The target was a PilT domain-containing protein from Gammaproteobacteria.

Target sequence: MELLDDPTSEIYFSLASLWEIAIKSSLGKPDFDIDVEALEQGLIQVGCRMLAIELPHILKQAQYPFIHRDPFDRLLMAQAEVENVFFMTADTMILKYQKPYIIDVRSYKN

Starting nanobody binder, numbered sequentially along the chain: QVQLVESGGGSVQAGGSLRLSCAASGSISSFFVVGWYRQAPGKQRELVAAIASDGSTNYADFVKGRFTISRDNAKNTVYLQMNSLKPEDTAVYYCKAARGGGFVPVGVSGYWGQGTQVTVSS

All structures and outcomes here were computed, and none was confirmed by experiment.

## Phe103 to Leu and Gly107 to Phe

The first variant changed Phe103 to Leu and Gly107 to Phe in the binder's CDR3, and predicted affinity rose sharply. Gly107 had offered only a backbone hydrogen bond to the target's Tyr12. Phenylalanine kept that bond and settled among the target's Tyr12, Ser14, Leu51, Leu76, Gln79, Ala80, Val85 and Phe87. At position 103, a glancing contact with the target's Val105 gave way to packing against its Leu43.

Filling a largely hydrophobic pocket was the likeliest source of the gain, although neither replacement was tried alone. The binder's Ser53 and Asn58 lost hydrogen bonds to the target, but the pair of replacements was carried forward as the running best.

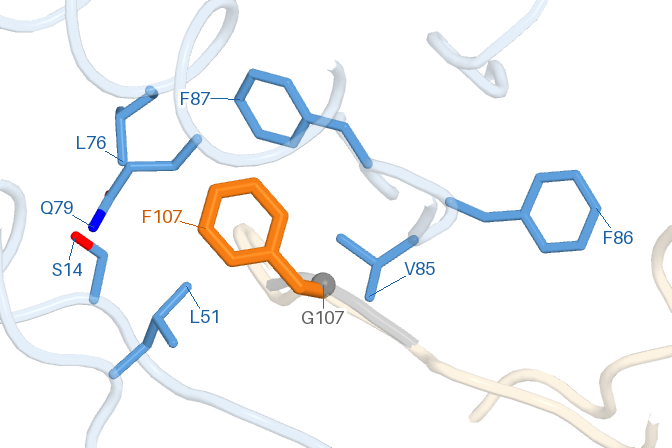
Gly107 to Phe, with the old residue in gray, the new one in orange and target residues including Leu51, Leu76, Val85 and Phe87 in blue. Only one of the repeated predictions is pictured each time, with dashes for its possible hydrogen bonds; only those that persist from model to model count as bonds in the text.

## Gly110 to Phe

Further along CDR3, Gly110 to Phe was predicted to be severely damaging. The glycine had only grazed the target's Thr8 and Ser9, and the variant could not be placed on the target with confidence. That left no new contacts to interpret, but the position may have needed glycine's small size or backbone freedom. The running best kept its glycine.

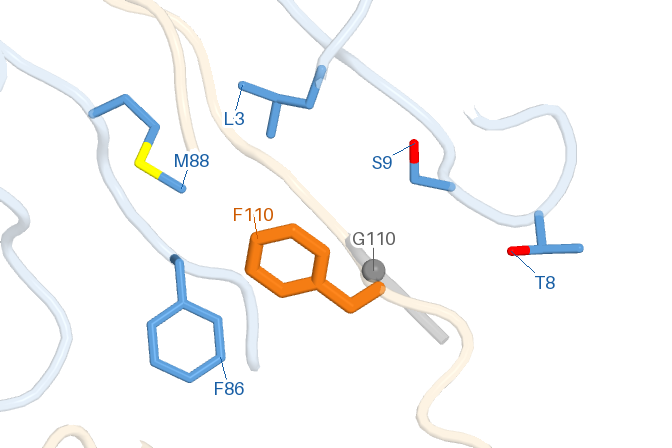
Gly110 to Phe, shown with the target's Thr8, Ser9, Phe86 and Met88.

## Gly110 to Pro

With Gly110 to Pro, predicted affinity fell steeply, and the replacement was dropped. Again no reliable complex emerged. Proline is much smaller than phenylalanine, but it restricts the backbone and removes its amide hydrogen. Together, the two variants suggested that glycine helped shape the chain beside the target's Thr8 and Ser9, despite its faint contact with them.

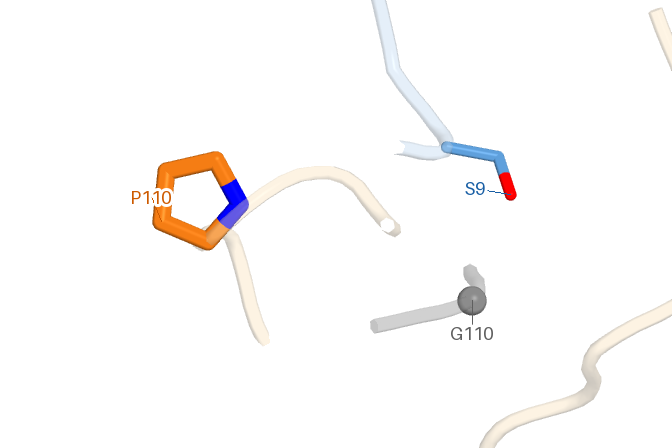
Gly110 to Pro, laid onto the earlier design's pose beside the target's Ser9.

## Ala50 to Ile

In CDR2, Ala50 to Ile was predicted to be highly damaging. Alanine had sat just within reach of the target's Phe86, Pro100 and Ile103, and with isoleucine the binding arrangement became uncertain. Although these neighbours were hydrophobic, the space between the proteins was perhaps too tight for a larger, branched side chain. Alanine stayed.

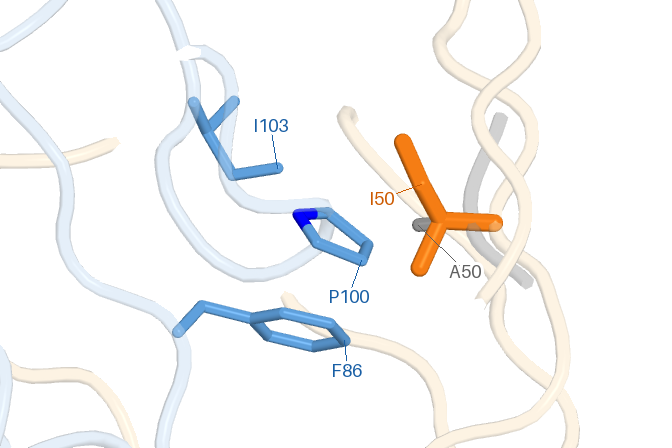
Ala50 to Ile, with the target's Phe86, Pro100 and Ile103.

## Val106 to Met

Changing Val106 to Met in CDR3 lowered predicted affinity. Valine had rested against the target's Ile11 and Met88 and formed a backbone hydrogen bond with the latter. Methionine preserved that bond and the Ile11 contact but lost the packing against Met88, while the binder's Leu103 came away from the target's Leu43. Valine's compact shape and preference for an extended backbone may have suited this stretch better, and the running best retained it.

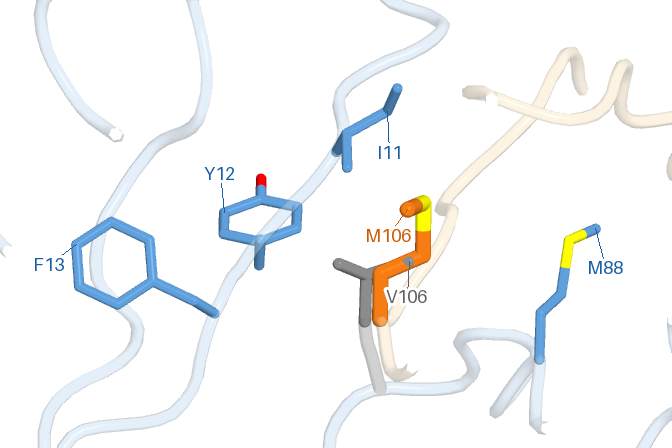
Val106 to Met, among the target's Ile11, Tyr12, Phe13 and Met88.

## Pro105 to His

Pro105 to His, also in CDR3, produced a large rise in predicted affinity. Proline had made only marginal contact with the target's Phe13, Ser17, Phe87 and Met88. Histidine lay against the target's Leu76 and Phe87, hydrogen bonded to its Thr89 and formed a backbone hydrogen bond with its Met88.

The replacement plausibly helped twice, by restoring the backbone amide hydrogen that proline lacks and by adding a ring able to both pack and hydrogen bond. Farther away, the binder's Asp61 gained a salt bridge to the target's Lys99. This variant became the running best.

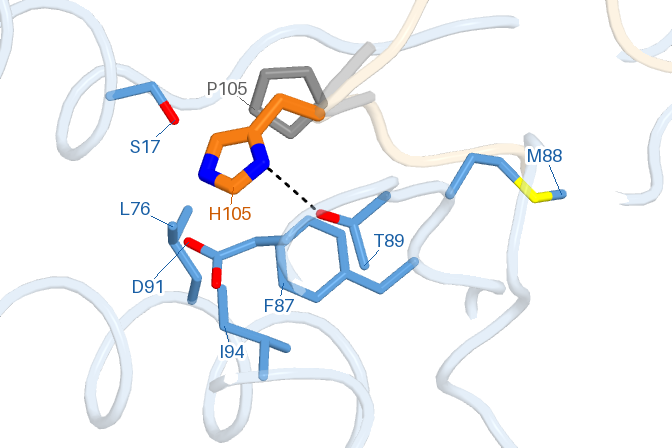
Pro105 to His, with the target's Leu76, Phe87, Met88 and Thr89.

## Gly100 to Pro and Gly101 to His

Replacing Gly100 with Pro and Gly101 with His in CDR3 was predicted to be tolerated, with essentially no change. Position 100 traded a backbone hydrogen bond to the target's Tyr108 for packing against it, and His101 made fuller contact with the target's Ile11. Meanwhile, the binder's Arg99 lost its bond to the target's Ser9. Gains and losses may have cancelled, and the pair was not carried forward.

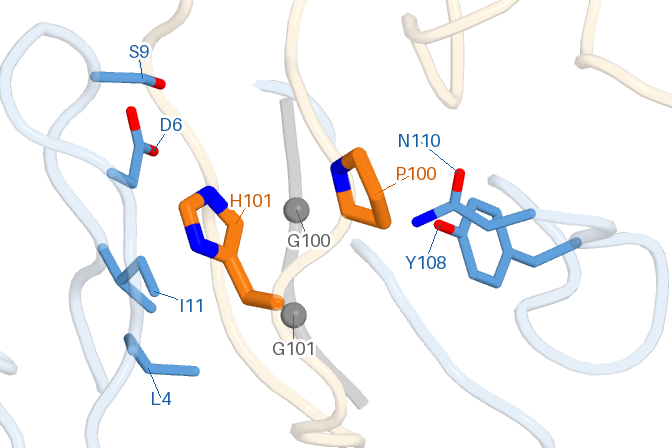
Gly100 to Pro and Gly101 to His, near the target's Ser9, Ile11 and Tyr108.

## Gly35 to Leu

Predicted affinity dropped heavily when Gly35 in CDR1 was changed to Leu. Glycine had lain at the edge of contact with the target's Phe86, and the variant yielded no trustworthy placement. The absence of a side chain here may have left room for that ring, which the binder's Val33 and Ala98 also contacted. The running best was unchanged.

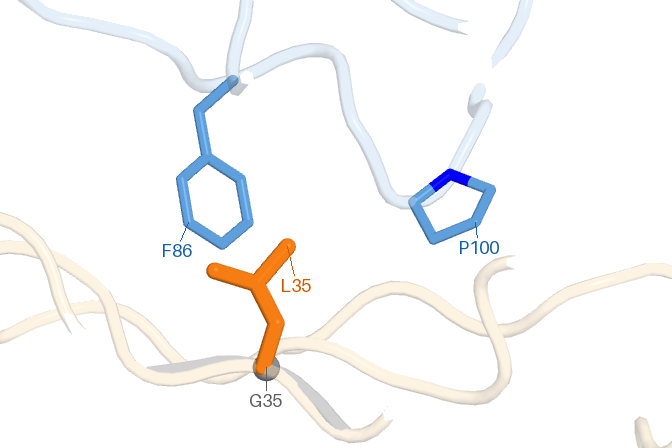
Gly35 to Leu, laid onto the earlier design's pose near the target's Phe86 and Pro100.

## Leu103 to Asn

Leu103 to Asn in CDR3 was predicted to be damaging. In the running best, leucine now leaned on the target's Ile11, whereas asparagine only brushed the target's Ile11, Met88 and Val105. The two side chains have similar shapes, but a polar amide was probably a poor partner for these hydrophobic neighbours. Leucine was kept.

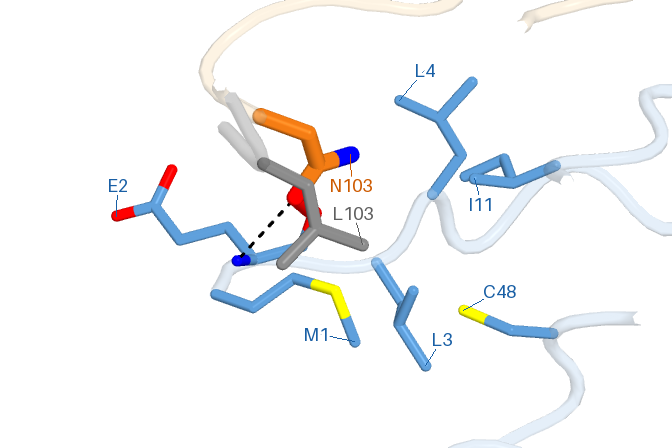
Leu103 to Asn, with the target's Leu3, Leu4, Ile11 and Cys48.

## Ser109 to Ala

Ser109 to Ala in CDR3 left predicted affinity about level. Serine had bonded to the backbone of the target's Glu10 through both its own backbone and its hydroxyl, and alanine kept only the backbone bond. The salt bridge from the binder's Asp61 also disappeared. Neither the hydroxyl nor that bridge therefore seemed essential, but with no gain the running best kept serine.

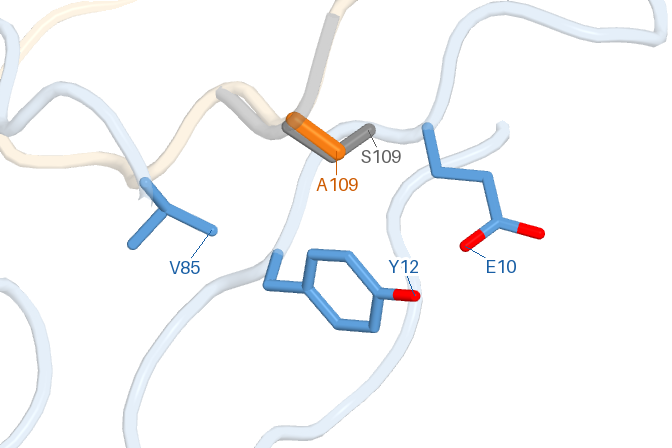
Ser109 to Ala, beside the target's Glu10, Tyr12 and Val85.

## Asn58 to Asp

In CDR2, Asn58 to Asp made predicted affinity fall, and it was set aside. Both side chains packed against the target's Pro100, so the direct contacts did not explain the result. The binder's Asp61 and Arg99 lost polar contacts elsewhere, but so they had in tolerated variants. One possibility was that a negative charge, unable to donate hydrogen bonds, sat poorly near the target's backbone carbonyls.

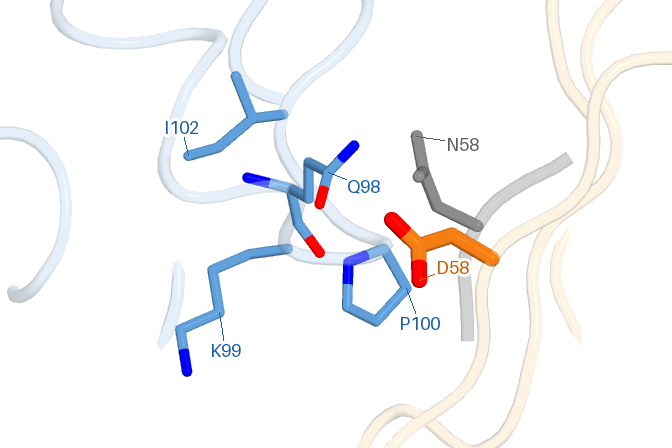
Asn58 to Asp, with the target's Lys99, Pro100 and Ile102.

## Val106 to Tyr

Val106 to Tyr in CDR3 was predicted to be damaging. Tyrosine retained the packing against the target's Ile11 and Met88 and the backbone bond to Met88, so the local contacts gave no clear cause. Since methionine had also lowered the prediction, this site appeared to prefer a short, branched side chain to a longer or bulkier one. Valine remained in the running best.

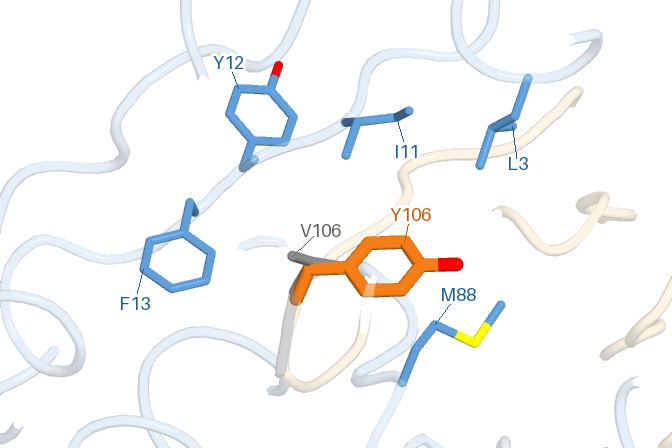
Val106 to Tyr, among the target's Leu3, Ile11, Phe13 and Met88.

## Arg99 to Asn and Tyr111 to Val

Changing Arg99 to Asn and Tyr111 to Val, both in CDR3, was predicted to be tolerated but brought no advantage. Position 99 gave up its contacts with the target's Pro7, gained a hydrogen bond to its Asp6 and kept the backbone bond to its Ser9. Tyr111 had spread across the target from Asp6 to Ser9, while valine scarcely reached Thr8.

New hydrogen bonds from the binder's Ser53, Asp54 and Asn58 may have compensated, or this edge of the interface may simply have contributed little. Neither replacement was adopted.

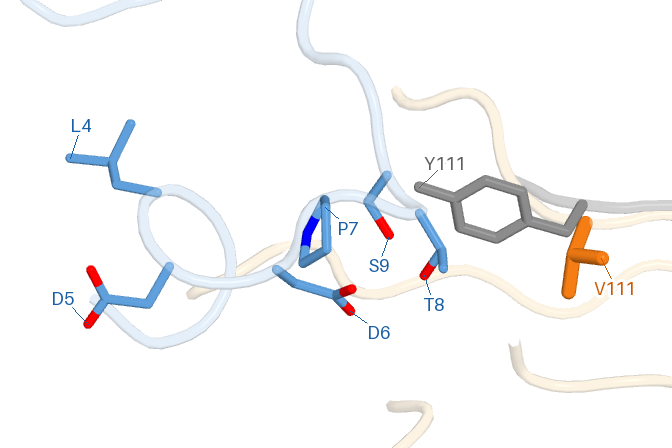
Tyr111 to Val, beside the target's Asp6, Pro7, Thr8 and Ser9.

## Phe32 to Tyr and Gly110 to Phe

Combining Phe32 to Tyr in CDR1 with Gly110 to Phe in CDR3 sent predicted affinity far down. Phe32 had nestled against the target's Met88, Ile103 and Tyr108, but the variant had no dependable binding arrangement to compare. Because Gly110 to Phe had been severely damaging alone in an earlier design, it could have accounted for the whole loss, leaving the effect of tyrosine unknown. Both were discarded.

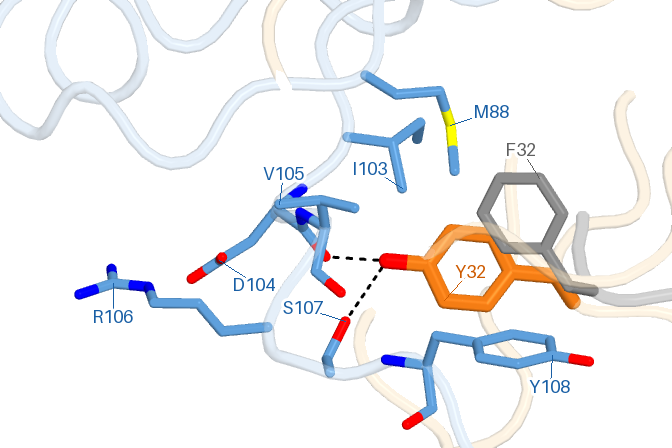
Phe32 to Tyr, with the target's Met88, Ile103, Val105 and Tyr108.

## Ala52 to Leu

Ala52 to Leu in CDR2 was predicted to be advantageous. Alanine had hardly reached the target's Ile103, and leucine packed against it. The binder's Asn58 also gained hydrogen bonds to the backbone of the target's Pro100 and Ile102, although the Asp61 salt bridge was lost. Unlike position 50, this site apparently had room for a larger hydrophobic side chain. The variant became the running best.

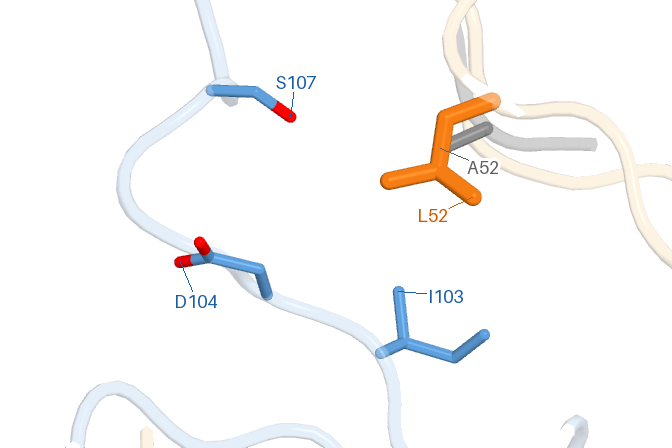
Ala52 to Leu, with the target's Ile103, Asp104 and Ser107.

## Ala98 to Arg and Arg99 to Tyr

Ala98 to Arg together with Arg99 to Tyr, in CDR3, caused a steep fall in predicted affinity. Ala98 had packed against the target's Phe86, whereas arginine only skimmed the target's Ser9, Glu10 and Ile11. Position 99 went from a faint touch on the target's Met88 to no stable contact. Putting a long, charged side chain in place of a small contact with Phe86 was a plausible cause, but the two replacements were not separated. Neither was kept.

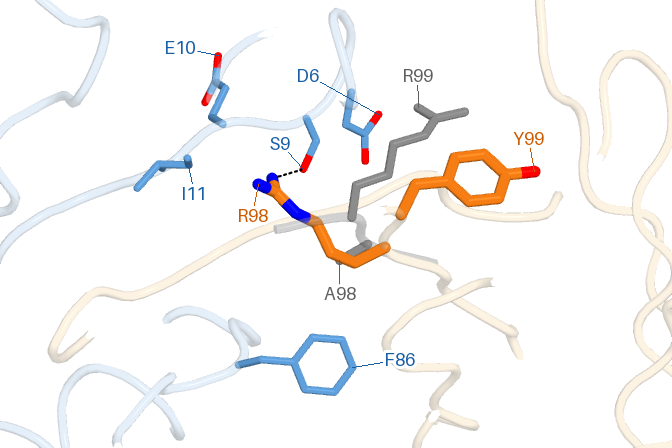
Ala98 to Arg and Arg99 to Tyr, near the target's Ser9, Glu10, Ile11 and Phe86.

## The resulting design

The best design overall carried Ala52 to Leu, Phe103 to Leu, Pro105 to His and Gly107 to Phe. Its interface was modelled with confidence, and its predicted affinity was far above that of the start.

Final binder sequence: QVQLVESGGGSVQAGGSLRLSCAASGSISSFFVVGWYRQAPGKQRELVAAILSDGSTNYADFVKGRFTISRDNAKNTVYLQMNSLKPEDTAVYYCKAARGGGLVHVFVSGYWGQGTQVTVSS

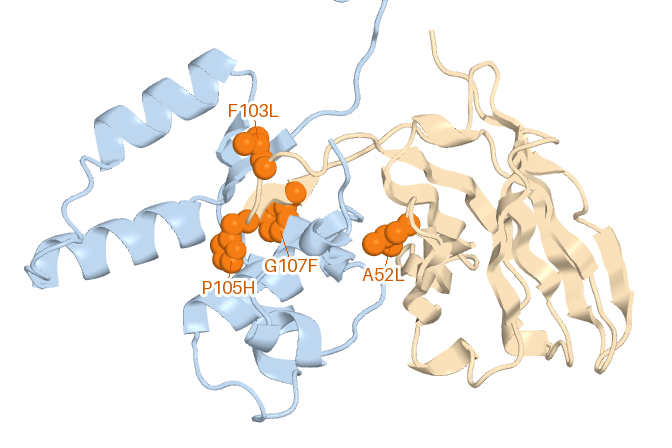
The final complex, with the target in pale blue, the binder in pale orange and the side chains that differ from the start as orange spheres.

## What the predictions favored

The predictions favored a CDR3 whose residues 105 to 109 formed backbone hydrogen bonds with the target's Glu10, Tyr12, Phe86 and Met88. Along it, the preferred side chains were histidine at 105 against the target's Leu76 and Phe87, compact valine at 106, and phenylalanine at 107 in the pocket lined by the target's Leu51, Leu76, Val85 and Phe87. Hydrophobic leucines suited binder positions 103 and 52, against the target's Ile11 and Ile103 respectively, and neutral asparagine was preferred to aspartate at 58. The binder's Phe32, Val33 and Leu47 supplied further hydrophobic packing, though none was tested alone.

The predictions argued against proline at binder position 105, longer side chains at 106, a polar one at 103, and bulk or rigidity in place of Gly110. They also favored keeping the binder small around the target's Phe86, at Gly35, Ala50 and, less certainly, Ala98, where added bulk went with large losses in predicted affinity.